Designing a minibinder against a Bacillaceae dUTPase

The binder covers a helical surface on a dUTPase from Bacillaceae, formed by one stretch near the start of the target's sequence and another near its end. Methionines and tyrosines lie there among lysines, a glutamate and small or uncharged polar side chains. The binder is an 84-residue miniprotein that meets this surface with two helices.

Target sequence: MDWQSLFSMQRQLDSYIESNHNLSDKDLFQEKYLALLVELGELANETRCFKFWSNKARSSKEVILEEYVDGIHFMLSLGLEKGLVYTSTTPLVLVDLTETELFNNVFEDCVSFKNNPSQTNYERLFQGYLLLGLKLGFEEEDIYKAYMKKNEVNYKRQNNGY

Starting binder sequence: MSELEKRIARTRRSIHDLIQEAMVLIKAAVEAMDKHDEARAAGDVEGARAFKAETRTLMARILRIAARHAVLEQQDREDVVELQ

A model of the two together, with the target as the first chain:
């Protein structure tokens, strides 16, 4: 996966959105951080992995992928707010952890990054999120294509005055 | 309208045009990715290779637009500061 291309595309989209809303010189880290936490919660809700009290089936893989990609969007945007990019080439390897445990690890990494927004903490957070995606059954090509589709939608919304 | 305000307007119109061009290319890249997946599923090795190459070409064009956009955004920021 060429994450540098996605960071470049995200930078372009963010600049366009922020310009359209007169936010180009604003620090949006806190807002983007909260947005990421909300997206993580929405993703967990679609998987239903933590709902031990319910037999209801999880959402389709397609719906879960869309929520996952919304999280990718904010993950990229959050890093760019601090001038950080994910550069690791370390292959992802499935671990013997449940989806619930992986979600909890990502939330922990979110807090660590917020408290100390270093390259090391960003890469740990980003890697943890990618590992969660792998556990959910998403390959990098699936994520890349879904990101491109969402990016098109986001531009259309801005052009139409949304 | 001052000359500075006119330049800001021209820069922002150029940014809008770049974004429209990027959207066209992004749509084309997604379509090429779909065709690549279809060709691979059908066992069409040469077709799959062609669509992957097309996707790569479209991505290169999108990234060049992103670079041009970054230059114009910097100009806009500088012009806005000067106007103030």
């Amino acid at each position: 996966m060429d994450w540098q291309s996605l960071f470049s595309m995200q930078r372009q989209l963010d600049s366009y959105i922020e310009s359209n809303h007169n936010l180009s010189d604003k620090d949006l880290f806190q807002e983007k951080y909260l947005a990421l936490l909300v997206e993580l919660g929405e993703l967990a809700n679609e998987t239903r992995c933590f709902k031990f009290w319910s037999n209801k089936a999880r959402s389709s893989k397609e719906v879960i992928l869309e929520e996952y990609v919304d999280g990718i969007h904010f993950m990229l945007s959050l890093g760019l707010e601090k001038g950080l990019v994910y550069t690791s080439t370390t292959p992802l390897v499935l671990v013997d952890l449940t989806e619930t445990e992986l979600f909890n690890n990502v939330f922990e990494d979110c807090v660590s990054f917020k408290n100390n927004p270093s390259q090391t903490n960003y890469e740990r957070l980003f890697q943890g999120y990618l590992l969660l995606g792998l556990k959910l059954g998403f390959e990098e090509e699936d994520i890349y294509k879904a990101y491109m589709k969402k990016n098109e939608v986001n531009y259309k919304r801005q052009n139409n005055g949304y | 309208m001052s000359e500075l305000e006119k330049r800001i307007a021209r820069t922002r119109r150029s940014i809008h045009d770049l974004i429209q061009e990027a959207m066209v290319l992004i749509k084309a890249a997604v379509e090429a990715m779909d065709k690549h997946d279809e060709a691979r599923a059908a066992g069409d090795v040469e077709g799959a290779r062609a669509f992957k190459a097309e996707t790569r070409t479209l991505m290169a064009r999108i990234l060049r637009i992103a670079a041009r956009h970054a230059v114009l955004e910097q100009q806009d920021r500088e012009d806005v500061v000067e106007l103030q």

All structures and outcomes described here come from computation, and none has been measured in the laboratory. Each round makes one mutation in the parent, meaning the best binder so far, and is judged against it.

What happens with A66->L, in the binder's second helix? The variant ranks worse and is set aside. Alanine rests against the target's Q12, whereas the leucine variant cannot be placed reliably on the target. A bulky, branched side chain may be hard to fit here, though there are no dependable contacts to confirm it.

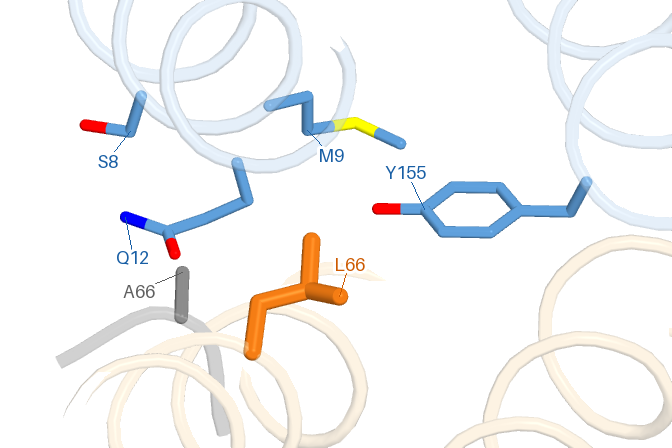
A66->L, with the old side chain in gray, the new one in orange, and target residues S8, M9, Q12 and Y155 in blue. The close-ups each come from a single predicted structure, whose polar contacts are dashed; only those that persist from model to model count as bonds in the text.

How does V30->F fare in the first helix? Predicted binding is greatly reduced, so valine stays. In the parent it nestles against the target's M148 and K149, but with phenylalanine no trustworthy complex emerges. Both side chains are hydrophobic, which points to the size or shape of the ring as the difficulty.

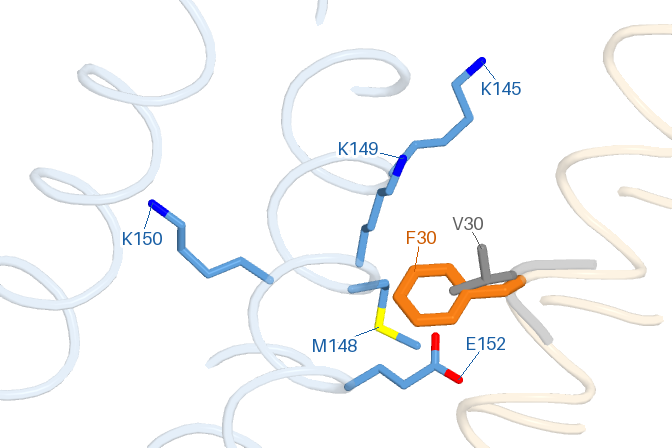
V30->F beside target residues K145, M148, K149 and E152.

What does K27->Y do, about a turn earlier on that helix? The ranking hardly moves, and the parent is kept. Lysine lies against the target's E152, and tyrosine holds that contact while also reaching K156. Elsewhere, the binder's D34 loses its salt bridge to target K145, and binder residues I19 and M33 part from target Y155 and Y144, respectively. The gain and the losses may cancel.

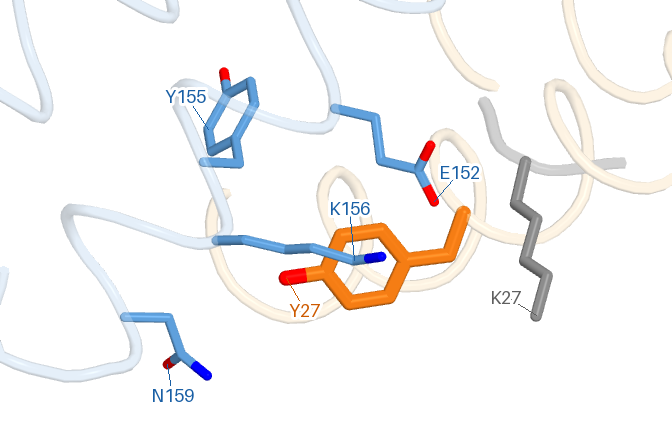
K27->Y with target residues E152, Y155, K156 and N159.

And H69->P, in the second helix? This variant is expected to be a much weaker binder and is dropped. Histidine leans on the target's Q12, while the proline variant has no well-defined binding position. Proline lacks the backbone amide hydrogen that a helix uses for hydrogen bonding, so it probably distorts the helix as well as removing the histidine's contact.

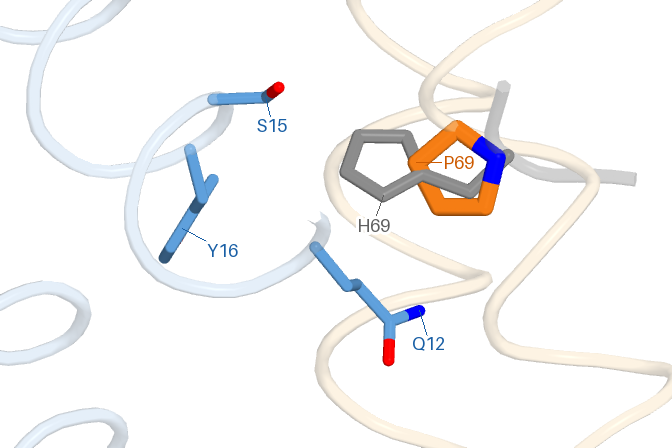
H69->P, overlaid on the parent's pose, near target residues Q12, S15 and Y16.

What comes of I26->V in the first helix? It ranks worse, and isoleucine remains. The binder's I26 sits centrally, touching target M9, M148, E152 and Y155 and so bridging both stretches of the surface. With valine the arrangement of the complex is uncertain. Being one carbon smaller, valine may leave part of that space unfilled.

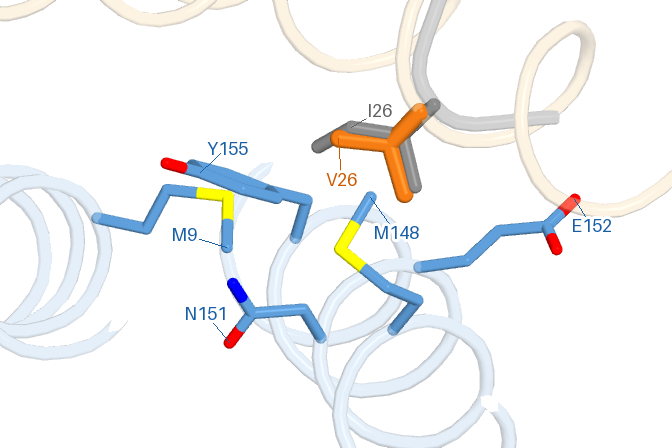
I26->V among target residues M9, M148, E152 and Y155.

How does the first helix take M23->D? Predicted binding falls sharply, so the mutation is discarded. Methionine lies along the target's Y155 and K156, and the aspartate variant yields no convincing model of the complex. A nearby lysine might seem to invite an acid, but a short, charged group is probably a poor cover for a tyrosine ring and the hydrocarbon part of a lysine.

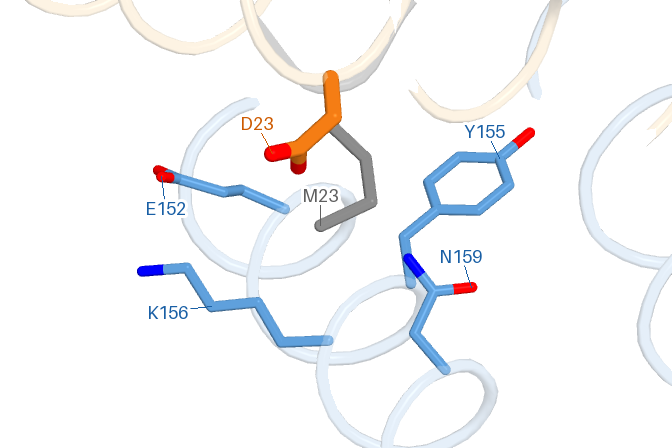
M23->D, superimposed on the parent's pose, with target residues E152, Y155, K156 and N159.

What about M33->W, farther along the same helix? The design ranks far worse, leaving the parent in place. Methionine fits against the target's Y144, K145 and M148, but where the tryptophan variant sits is unclear. A flexible chain can plausibly bend around these neighbors in a way that a broad, rigid double ring cannot.

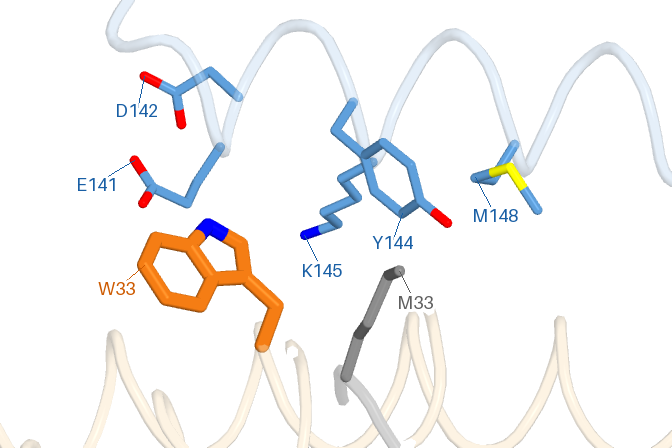
M33->W next to target residues Y144, K145 and M148.

Where does M23->L land? Predicted binding is essentially unchanged, and the parent keeps its methionine. Leucine preserves the contact with the target's K156 and trades Y155 for E152. Set beside the aspartate result, this suggests that a hydrophobic side chain of similar size can stand in for methionine, even with somewhat different partners.

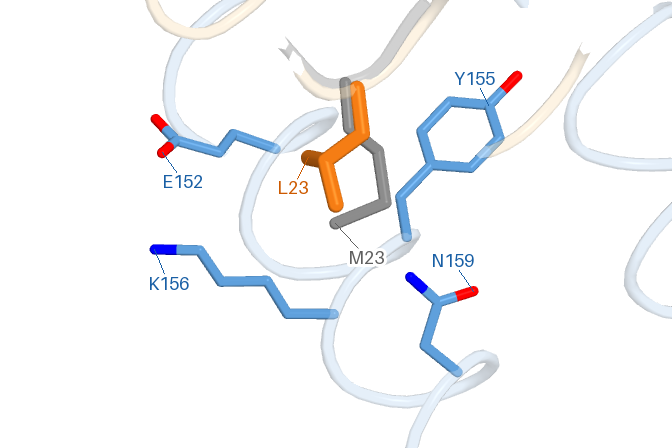
M23->L facing target residues E152, Y155 and K156.

What is the effect of V30->Y? A much weaker binder is expected, and the mutation goes no further. Valine's fit against target M148 and K149 gives way to a complex too uncertain to interpret. Tyrosine thus behaves like phenylalanine, which supports the idea that this spot lacks room for a ring, with or without a hydroxyl.

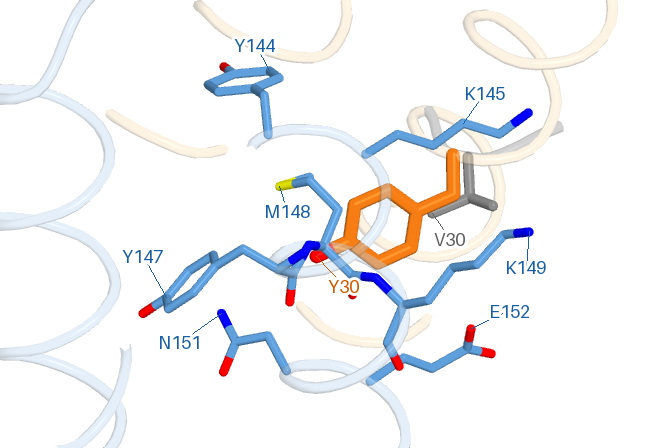
V30->Y, laid over the parent's pose, with target residues K145, M148, K149 and E152.

How does M23->Y compare with the parent? It ranks far better and becomes the new parent. Tyrosine keeps methionine's contacts with the target's Y155 and K156 and extends to N159, while on the second helix the binder's H69 gains a hydrogen bond to target Q12. A broad ring probably covers this patch more fully than methionine or leucine does, without the cost of burying an aspartate's charge.

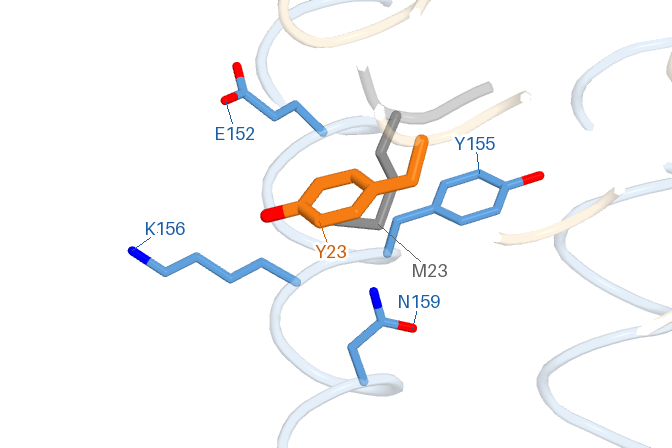
M23->Y alongside target residues Y155, K156 and N159.

With Y23 in the binder, what does A66->Q bring? Predicted binding is reduced, so alanine is retained. Alanine touches only the target's Q12, whereas glutamine touches S8, M9 and Q12 and hydrogen bonds to Q12 and the backbone of M9. However, binder residues Y23, I26 and I62 lose their respective contacts with target N159, M148 and M9. The longer side chain may nudge the binder out of its seat, which would fit the leucine result too. Local gains have to be weighed against the whole interface.

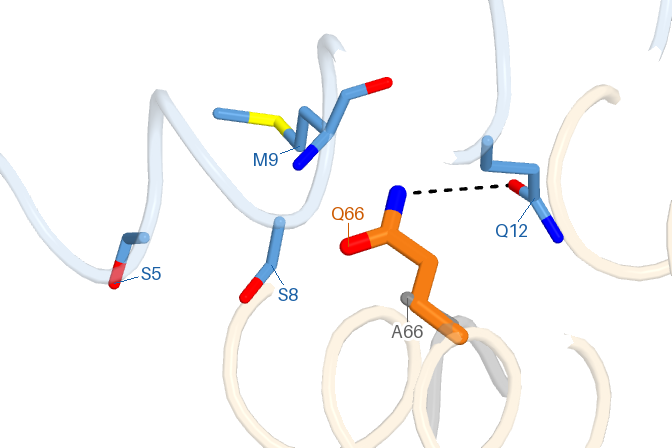
A66->Q with target residues S5, S8, M9 and Q12.

What follows from I65->L, next door in the second helix? The two designs rank about equally, and the parent stands. Either side chain only grazes the target's Q12, so moving the branch point presumably changes little that the target meets.

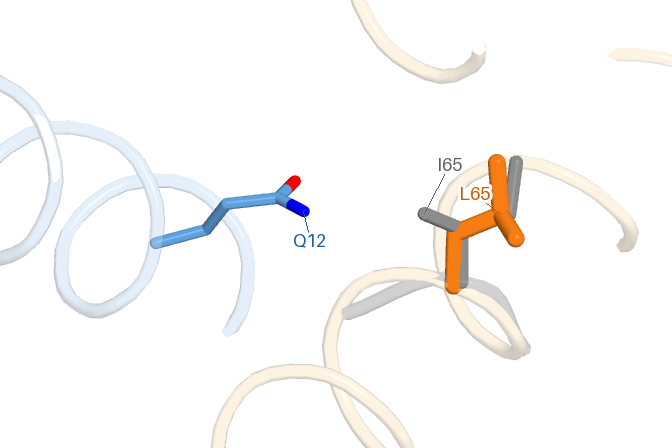
I65->L near the target's Q12.

How does M59->E, earlier in the second helix, turn out? Predicted binding is improved, and the mutation is carried forward with Y23. Methionine contacts the target's M9, Y144 and M148. Glutamate keeps only Y144 but forms a hydrogen bond with it, and the binder's L63 now reaches target M9. A tyrosine hydroxyl is a good donor for a carboxylate, so this specific pairing may outweigh the hydrophobic contact given up.

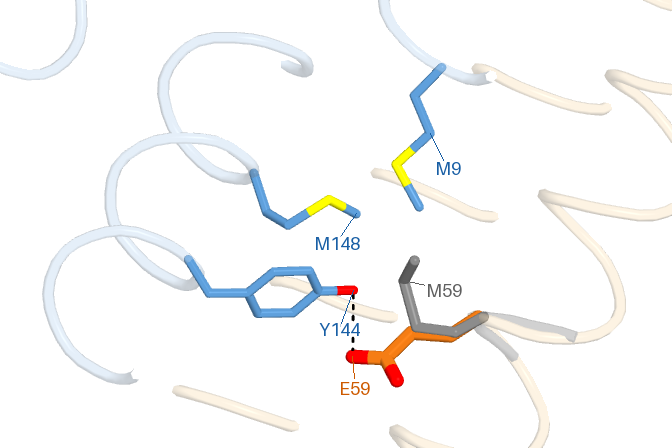
M59->E beside target residues M9, Y144 and M148.

What if the same position then undergoes E59->L? The result ranks far worse than its parent, so glutamate stays. Leucine rests on the target's Y144 and M148, but its side chain cannot hydrogen bond, and the contact between binder L63 and target M9 disappears. Both hydrophobic residues tried here trail glutamate, which strengthens the inference that the polar link to Y144 matters.

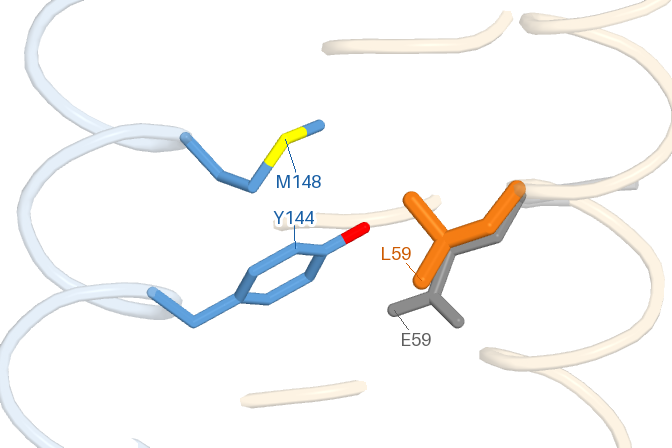
E59->L with target residues Y144 and M148.

Back on the first helix, how does V30->K do? It is expected to be a far weaker binder and is not adopted. Valine touches the target's M148 and K149, while lysine touches K149 and E152, with no salt bridge seen. Binder residues I26, K27 and M33 also lose hold of target M148, E152 and Y144, respectively. Lysine, phenylalanine and tyrosine are all larger than valine, so a compact side chain may be what lets this part of the helix lie close to the target.

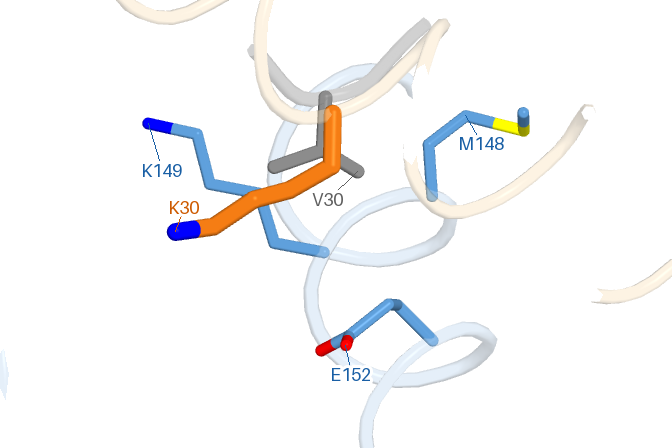
V30->K among target residues M148, K149 and E152.

What does I19->D do, earlier in that helix? It ranks better and joins Y23 and E59 in the parent. Isoleucine lies against the target's Y16 and Y155. Aspartate keeps Y16, leaves Y155 and hydrogen bonds to Q12. The backbone of binder L18 also bonds to target Q12, and binder A22 comes against Y155. In exchange, binder L63 loses target M9, binder A66 loses its contact with Q12, and binder H69 loses its hydrogen bond there. The glutamine's amide may be better served by its new partners on the first helix, although so many shifts make the cause hard to isolate.

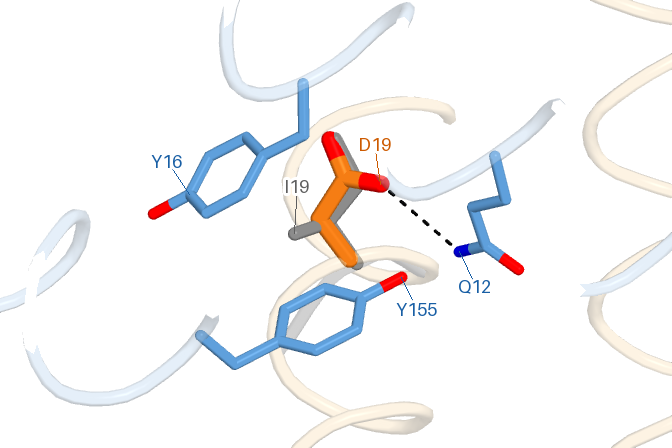
I19->D facing target residues Q12, Y16 and Y155.

And what of I65->V in the second helix? Predicted binding stays about the same, and isoleucine is kept. Valine, like isoleucine and leucine, makes only glancing contact with the target's Q12, so this position appears to be marginal to the interface.

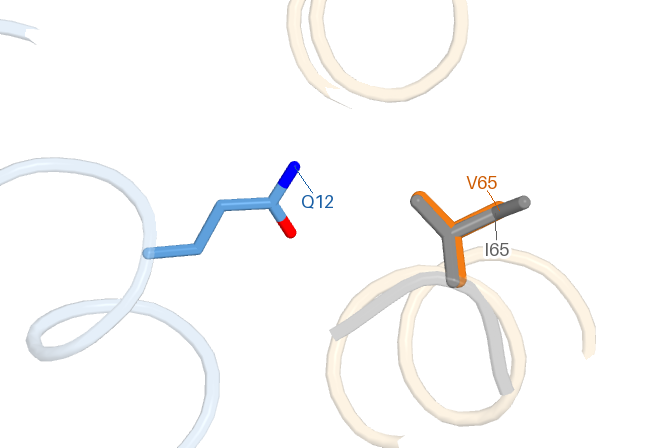
I65->V next to the target's Q12.

The best design overall carries I19->D, M23->Y and M59->E. It ranks far better than the starting binder, and its interface is modelled with confidence.

Final binder sequence: MSELEKRIARTRRSIHDLDQEAYVLIKAAVEAMDKHDEARAAGDVEGARAFKAETRTLEARILRIAARHAVLEQQDREDVVELQ

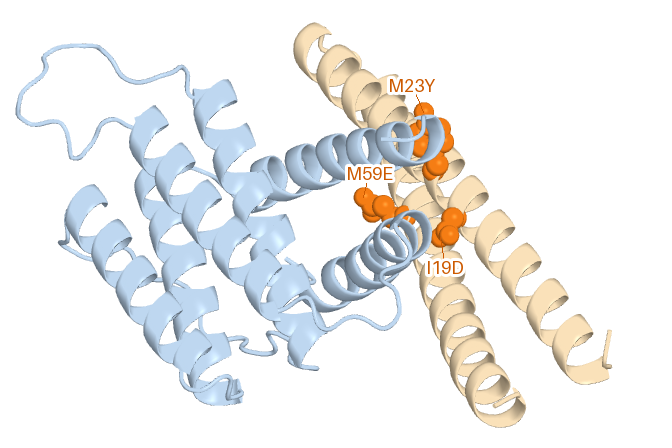
The final complex, with the target in pale blue, the binder in pale orange, and the side chains from I19->D, M23->Y and M59->E as orange spheres.

The predictions favor a binder whose first helix lays a closely fitted, largely hydrophobic ridge along the target's Y144, M148 and Y155. On that ridge, position 23 does best with tyrosine against target Y155 and K156, position 26 with isoleucine over the smaller valine, position 30 with a compact valine, and position 33 with flexible methionine over tryptophan.

Around the ridge, they favor polar side chains with specific partners: aspartate at binder position 19 for target Q12, and glutamate at 59 for target Y144. In the final model, binder Q20 also hydrogen bonds to target Y16 and N159, binder D34 forms salt bridges with target K145 and K149, and binder D37 pairs with K145, though no round tests these residues. Binder position 27 tolerates tyrosine, and 65 accepts leucine or valine, with no clear predicted benefit.

The substitutions to avoid in the binder, as far as the predictions go, are rings or lysine at 30, tryptophan at 33, aspartate at 23, leucine at 59 and proline within the helix at 69. Position 66 is best left small, since even a side chain that adds hydrogen bonds there is predicted to weaken binding.